# Fitting a minibinder to a charged face of thiol peroxidase

The site on this thiol peroxidase from Carnobacteriaceae poses a problem of mixed charge. Aspartates and glutamates lie close to arginines, so a binder side chain attracted by one neighbor may be repelled by the next. Any polar group buried here must also find a partner to replace the water it loses.

Target sequence: MEVKMKGEPHQTSGNIPEKGHQAPDFEAITLNDRVVHIEDYEGEVVLISVFPDIGTSTCSRQTEEFNNWASKLDDVRILSISTNTKDEQQQWCVGKEIKMDMLRDANRSFGKAYGVFIEDMDKLARSVFVVDRKGQIVYREIVEEMSGEPNYENAVAAARQALANI

Starting binder, 63 residues: QSRELERLLRSYKRLLRRYARAKDPEEKLRLYEQHEIVVKEIKEEIERLRRKGIGSGAADLFQ

Co-folded model of the target and the binder:
Amino acid sequence: MEVKMKGEPHQTSGNIPEKGHQAPDFEAITLNDRVVHIEDYEGEVVLISVFPDIGTSTCSRQTEEFNNWASKLDDVRILSISTNTKDEQQQWCVGKEIKMDMLRDANRSFGKAYGVFIEDMDKLARSVFVVDRKGQIVYREIVEEMSGEPNYENAVAAARQALANI
Amino acid sequence: QSRELERLLRSYKRLLRRYARAKDPEEKLRLYEQHEIVVKEIKEEIERLRRKGIGSGAADLFQ
């Protein structure tokens, strides 16, 4: 899929999972250096916030916005995922009350499985996914111009709907 | 009921299964290290739930 960074075209690799399909597995690493997979979230509604680099203002705003929503959505698990290093994630977390899981796509497993890995940048395309309690994709958004923000209201609405659909 | 504890227990079970099947000594070591991390996290979550319950009860007693 083509995405743009300030109008410059880049290509994602792999296939973006379709709404109504099972969420692909991935391997990611927590700030405690623990490896997690999608099945670790079985039975939960999961909102996955994906971005290229937490050190940029747009990615920082996206991460702050979903961190604030994590405080308001007690029954939604919010994941923040990028190719950032542990040190970069920890630096972002300084002085903040973190309510979401900060995950590293260290082996690019998530980016490849979700079709959002940009090989020439070694980064993930800005995107949001929502996975319901059955492990199905119920929302997907790929931000075509990566300097722009995702639709936070639509993502949160999808998560609320997934909570209601016991 | 703690969803975090349930998630941690699923991670623990996966690690035990993978450790039992692994033949490569370096893979076994990585899985053991992951096991140590998840066990620590489970213990911390159990303690957090205990403090949360105790704190709630203590607050009620001092009304």

All structures and binding outcomes here are computed predictions, untested by experiment. Each design makes replacements in the best binder so far, called the running best, and is compared with it.

## The helices facing the target

Once S to H at position 11 and R to D at position 14 are made, the predicted interaction is undermined. In binder helix 1, S11 grazes target R34 and D40, while R14 lies against target E39 and forms a salt bridge with D40. An aspartate could be repelled there, but the variant has no reliable pose, and histidine may share the blame.

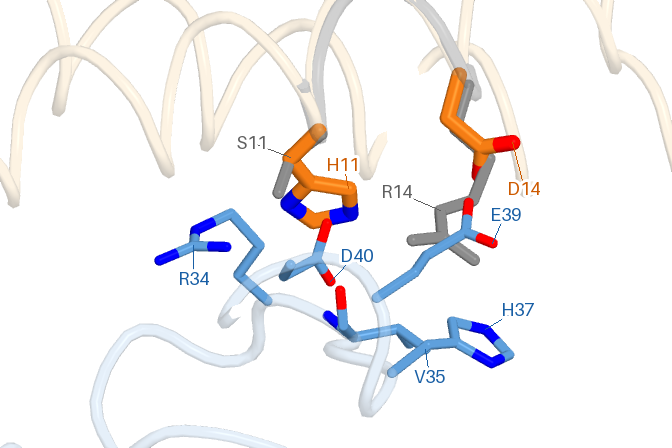
S to H at position 11 and R to D at position 14, overlaid on the earlier pose near target R34, E39 and D40, with old side chains gray, new ones orange and target residues blue. Dashes in these pictures mark polar contacts in a single prediction; the description keeps to bonds found in a majority of the models.

Pairing R to F at position 14 with E to K at position 41 weakens predicted affinity. Binder E41, in helix 2, hydrogen-bonds to target N32 and pairs with R34, where lysine would bring like charges together. The salt bridge from binder R14 is also forfeited, and no dependable pose separates these effects.

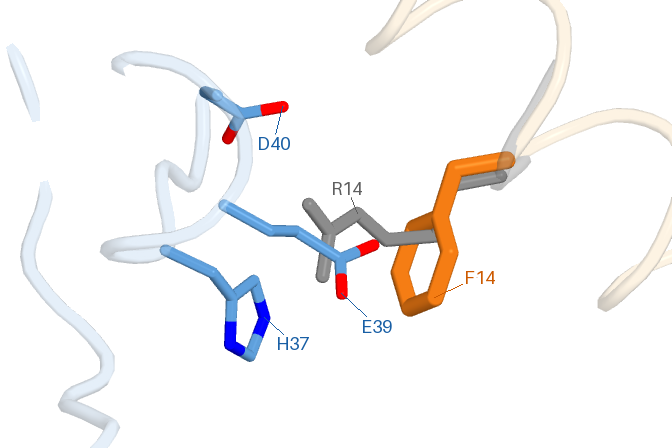
R to F at position 14, overlaid on the earlier pose beside target H37, E39 and D40.

With R to E at position 3 and Q to A at position 34, we'd expect weaker binding than the running best's. Binder R3 pairs with target D75, and binder Q34 hydrogen-bonds to the backbone of target D33 and V35. Neither new side chain can do the same job, though the variant's placement is uncertain.

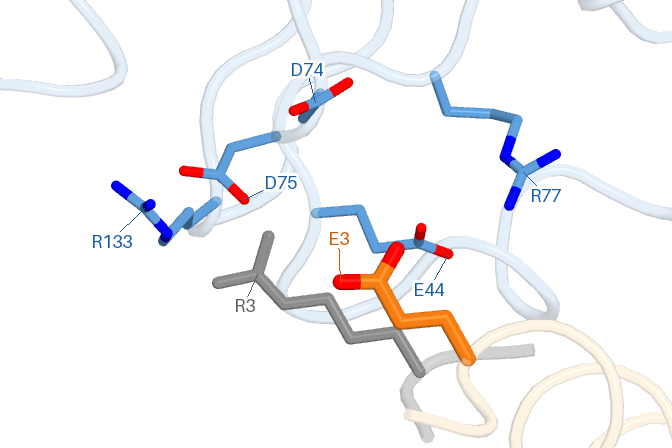
R to E at position 3, near target E44, D75 and R77.

## The binder's loop and helix 1

Modelling G to F at position 55 places it about level with the running best. Neither residue keeps contact with the target from this loop, so the ring apparently has nothing to pack against.

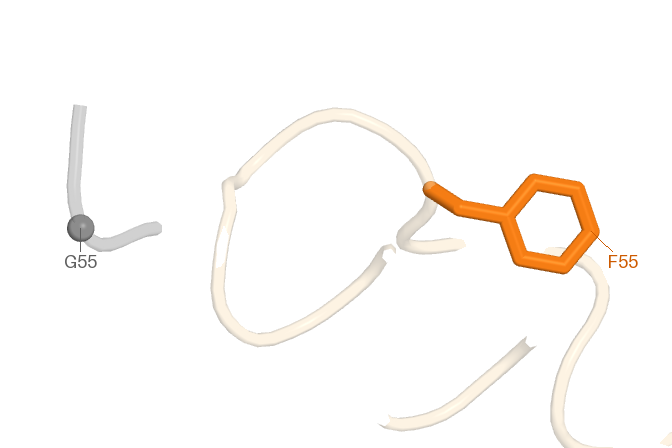
G to F at position 55, with the old binder overlaid on the new pose and no target residue close enough to draw.

Introduced together, R to M at position 3 and E to D at position 4 are roughly neutral for predicted binding. Binder position 3 trades its salt bridge with target D75 for packing against E44. Position 4 goes from brushing target R77 to pairing with it, which may compensate. The starting binder remains the running best.

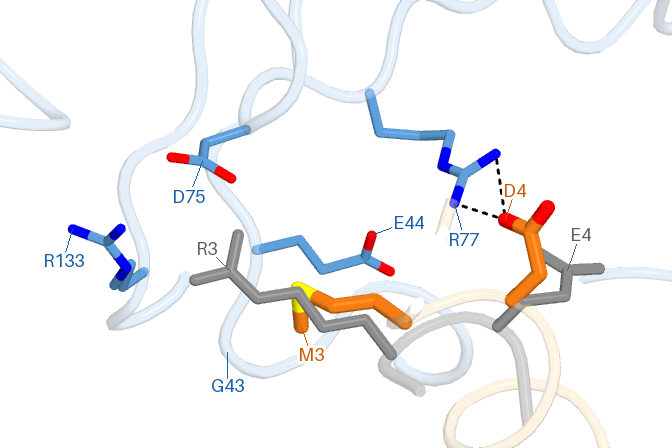
R to M at position 3 and E to D at position 4, near target E44, D75 and R77.

Once R to M at position 7 and S to A at position 11 are made, the predicted interaction is strengthened. Binder R7 sits near the like charges of target R34 and R77, whereas neutral, flexible methionine packs against D40 and Y41. Binder A11 only grazes target D40. Elsewhere, binder R3 gains a salt bridge with target E44, and binder E41 loses its hydrogen bond to N32. Relief of repulsion is plausible, although neither replacement is tested alone. Both are carried forward.

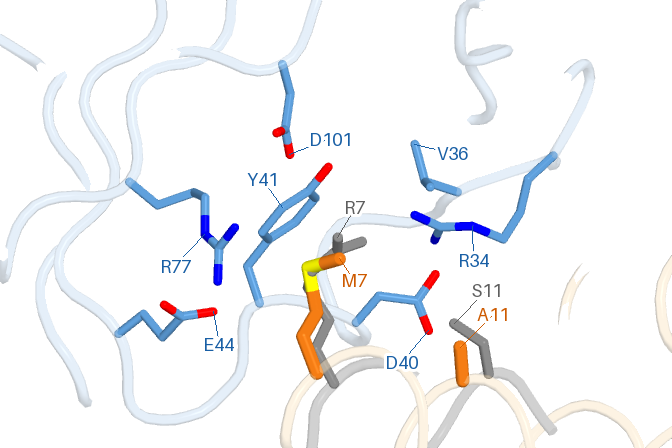
R to M at position 7 and S to A at position 11, among target R34, D40, Y41 and R77.

## The acidic patch and the neighboring strand

Replacing R with L at position 14 leaves predicted affinity about as is. Leucine gives up salt bridges with target E39 and D40 but still packs against them. Meanwhile binder R18 pairs with target E39 and binder R10 packs against E42, so neighbors may cover the loss. The running best keeps R14.

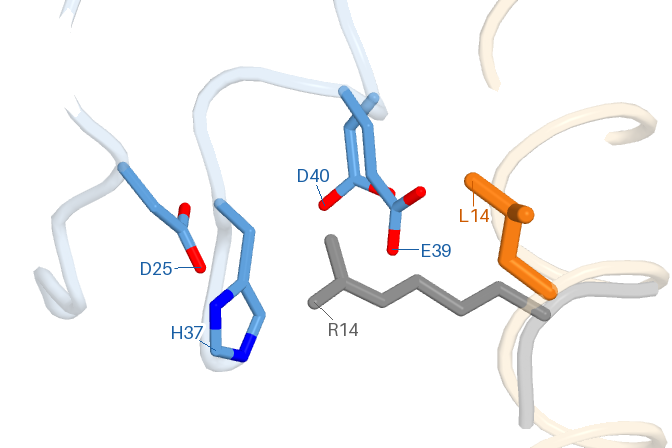
R to L at position 14, beside target H37, E39 and D40.

With R to S at position 18 and Q to V at position 34, we'd expect far weaker binding. Binder R18 only brushes target H37, but Q34 hydrogen-bonds to the target's backbone, which valine's side chain cannot do. That makes valine the likelier cause, though it is not isolated and no trustworthy pose emerges.

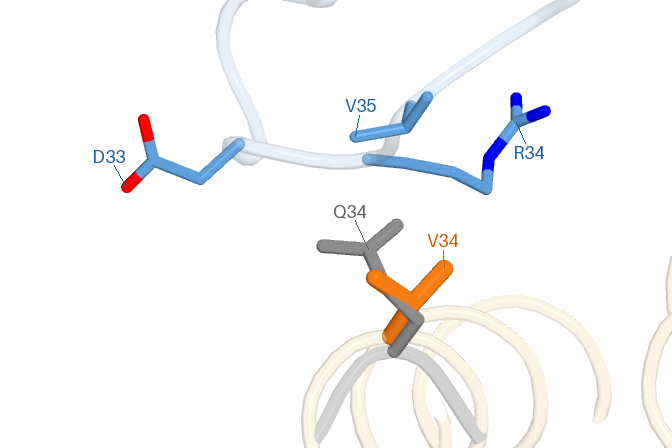
Q to V at position 34, overlaid on the earlier pose beside target D33, R34 and V35.

Modelling L to Q at position 8 with R to Q at position 14 places the design below the running best. Binder position 8 loses its light touch on target R34. Q14 barely reaches target E39 and D40, offering neither arginine's charge nor leucine's packing. Either loss could matter.

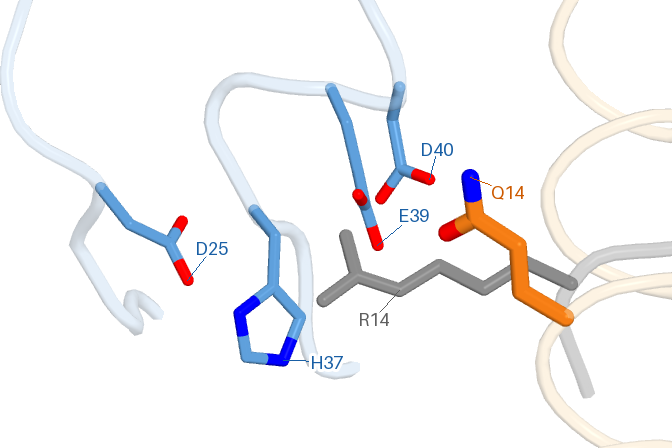
R to Q at position 14, near target H37, E39 and D40.

## Around the target's arginines

Introduced into this binder, E to R at position 4 is a predicted setback. In the running best, E4 forms a salt bridge with target R77. Arginine loses it and sits near target R34, apparently exchanging attraction for repulsion.

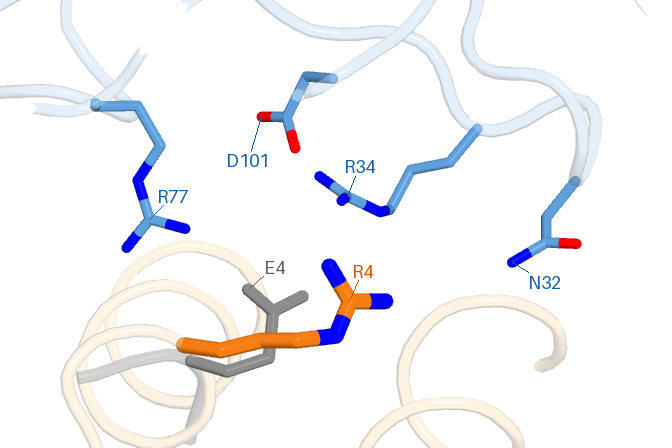
E to R at position 4, near target R34, R77 and D101.

Once L to M at position 8 is made, the modelled interaction is undermined. Like glutamine, methionine fails to maintain leucine's slight contact with target R34, and binder R10 loses its hydrogen bond to the backbone of target D40. Leucine's branched shape may fit better, but so faint a contact is a thin explanation.

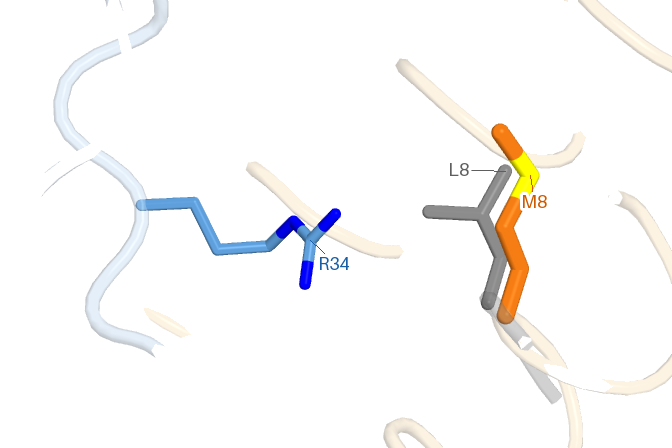
L to M at position 8, near target R34.

Combining R to L at position 14 with Q to N at position 34 leaves predicted affinity about unchanged. Binder L14 packs against target E39, and R18 again pairs with that acid. The shorter N34 loses target D33 and R34 but still hydrogen-bonds to the backbone of V35. Since the designs with alanine or valine here fare worse, an amide may be what counts.

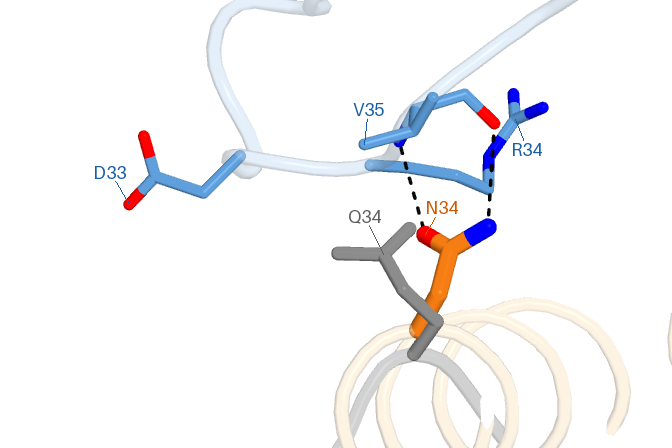
Q to N at position 34, beside target D33, R34 and V35.

With R to N at position 10 and E to I at position 41, we'd expect far weaker binding. Binder R10 hydrogen-bonds to the backbone of target D40 and pairs with E44, while binder E41 pairs with target R34. The replacements remove a complementary charge from each helix, and without a reliable pose their shares are unknown.

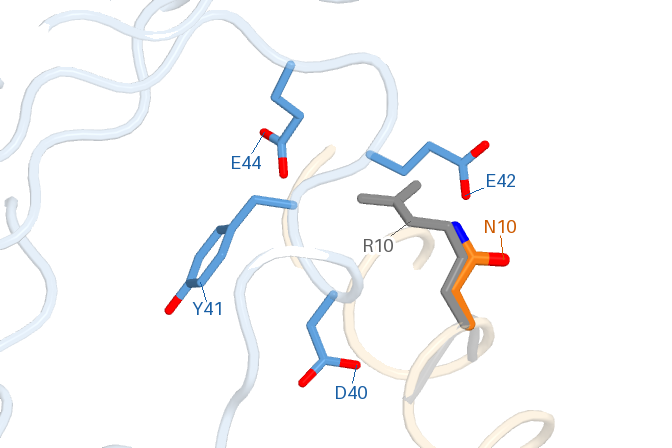
R to N at position 10, overlaid on the earlier pose near target D40, E42 and E44.

## The center of the interface and its surroundings

Modelling H to I at position 35 with S to I at position 56 places the design about level with the running best. These positions, in binder helix 2 and the loop, make no lasting target contact before or after, so the added hydrophobic surface seems to go unused.

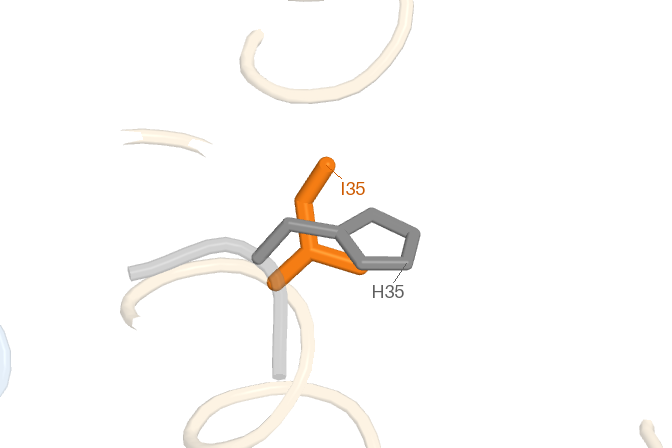
H to I at position 35, with no target residue close enough to draw.

Introduced alone, M to K at position 7 is a setback for predicted binding. Lysine still packs against target Y41 and gains a salt bridge with D101, but it returns positive charge to the vicinity of R34 and R77. As with the original arginine, repulsion seems to outweigh any benefit.

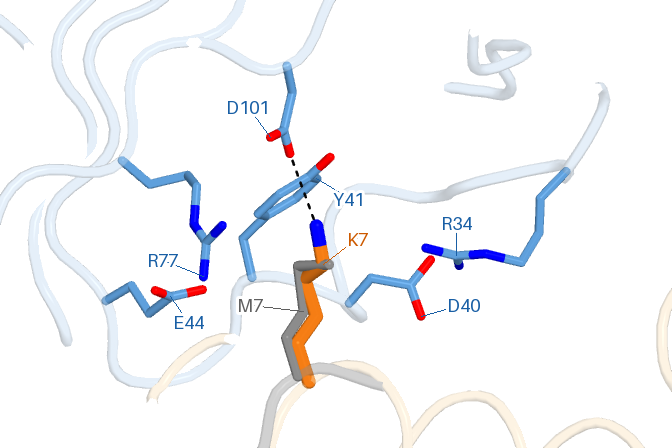
M to K at position 7, among target R34, Y41, R77 and D101.

Once I to E at position 37 is made, the predicted interaction is undermined. Binder I37 packs against target D33 and R34, whereas glutamate holds no contact. The pose shifts: binder E4 switches from target R77 to R34, and R14 loses its salt bridge with E39. Nonpolar packing here appears to help seat the binder.

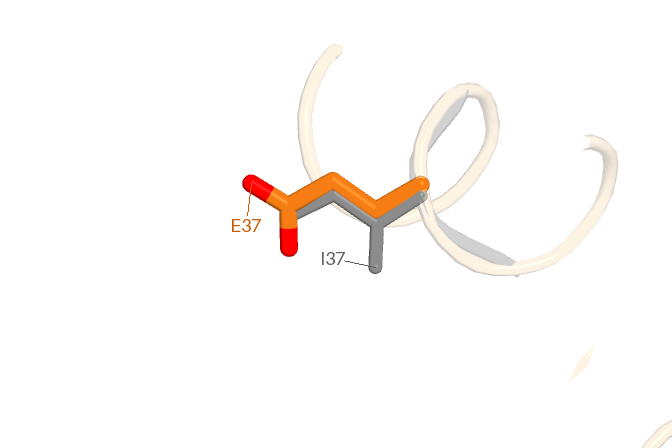
I to E at position 37, with the old binder overlaid on the new pose and no target residue close enough to draw.

Replacing E with P at position 36 improves predicted affinity. Neither residue, in binder helix 2, has a steady target contact. Binder E41 regains its hydrogen bond to target N32 and R10 loses its bond to the backbone of D40, but that exchange also occurs in poorer designs. The contacts do not explain the gain, especially as proline usually disrupts helices. P36 is carried forward.

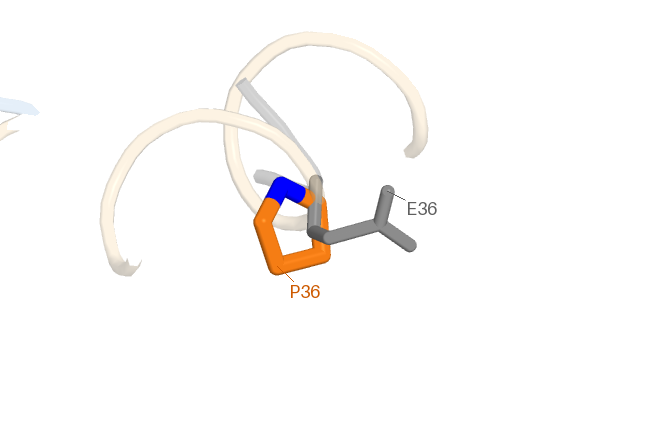
E to P at position 36, with no target residue close enough to draw.

With R to P at position 3, we'd expect much stronger binding than the running best's. Binder R3 pairs with target E44 and hydrogen-bonds to the backbone of D74, but lies near the like charge of R77. Proline, well tolerated in a helix's first turn, only grazes target E44 and R77. Binder M7 now packs against target R34 and R10 regains its bond to the backbone of D40, while binder E41 loses its bond to N32. The earlier design with methionine here shows no gain, so proline's shape or rigidity may matter beyond removing charge. P3 is kept.

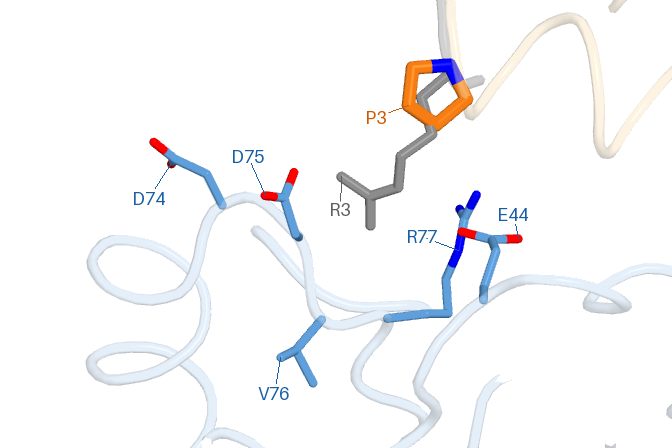
R to P at position 3, near target E44, D74 and R77.

## What this target wants

The best design overall carries P3, M7, A11 and P36. Its interface is confidently modelled, and its predicted binding is far better than the starting binder's.

Final sequence: QSPELEMLLRAYKRLLRRYARAKDPEEKLRLYEQHPIVVKEIKEEIERLRRKGIGSGAADLFQ

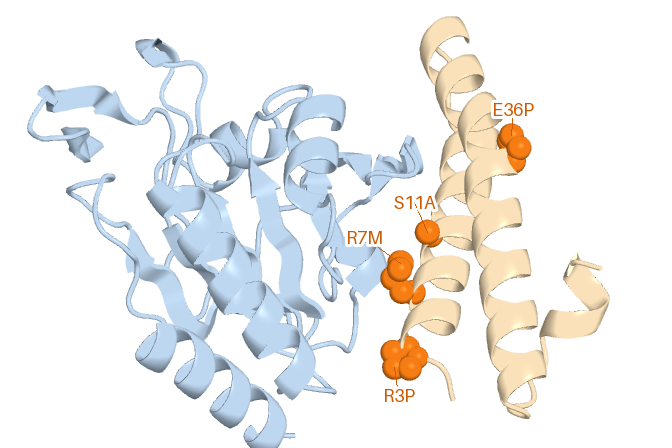
The final complex, with the target pale blue, the binder pale orange and side chains that differ from the start as orange spheres.

On binder helix 1, the predictions favor an acid at position 4 for target R77, neutral methionine at 7 against R34, D40, Y41 and R77, and leucine at 8. Binder R10, R14, R17 and R18 meet the target's acids, D25, E39, D40 and E44, although leucine can stand in at 14.

On helix 2, they favor an amide at 34 for the target's backbone, and nonpolar packing from I37 and V38 against target R34, which pairs with binder E41. Prolines at 3 and 36 help in the models despite little or no contact, so they may not transfer to other scaffolds.

The predictions argue against positive charge at binder positions 4 and 7, glutamate at 37 and methionine at 8. Less certainly, they discourage removing the amide at 34 or the charges at 10 and 41. Hydrophobic replacements at 35, 55 and 56, which do not hold contact with the target, bring no predicted benefit.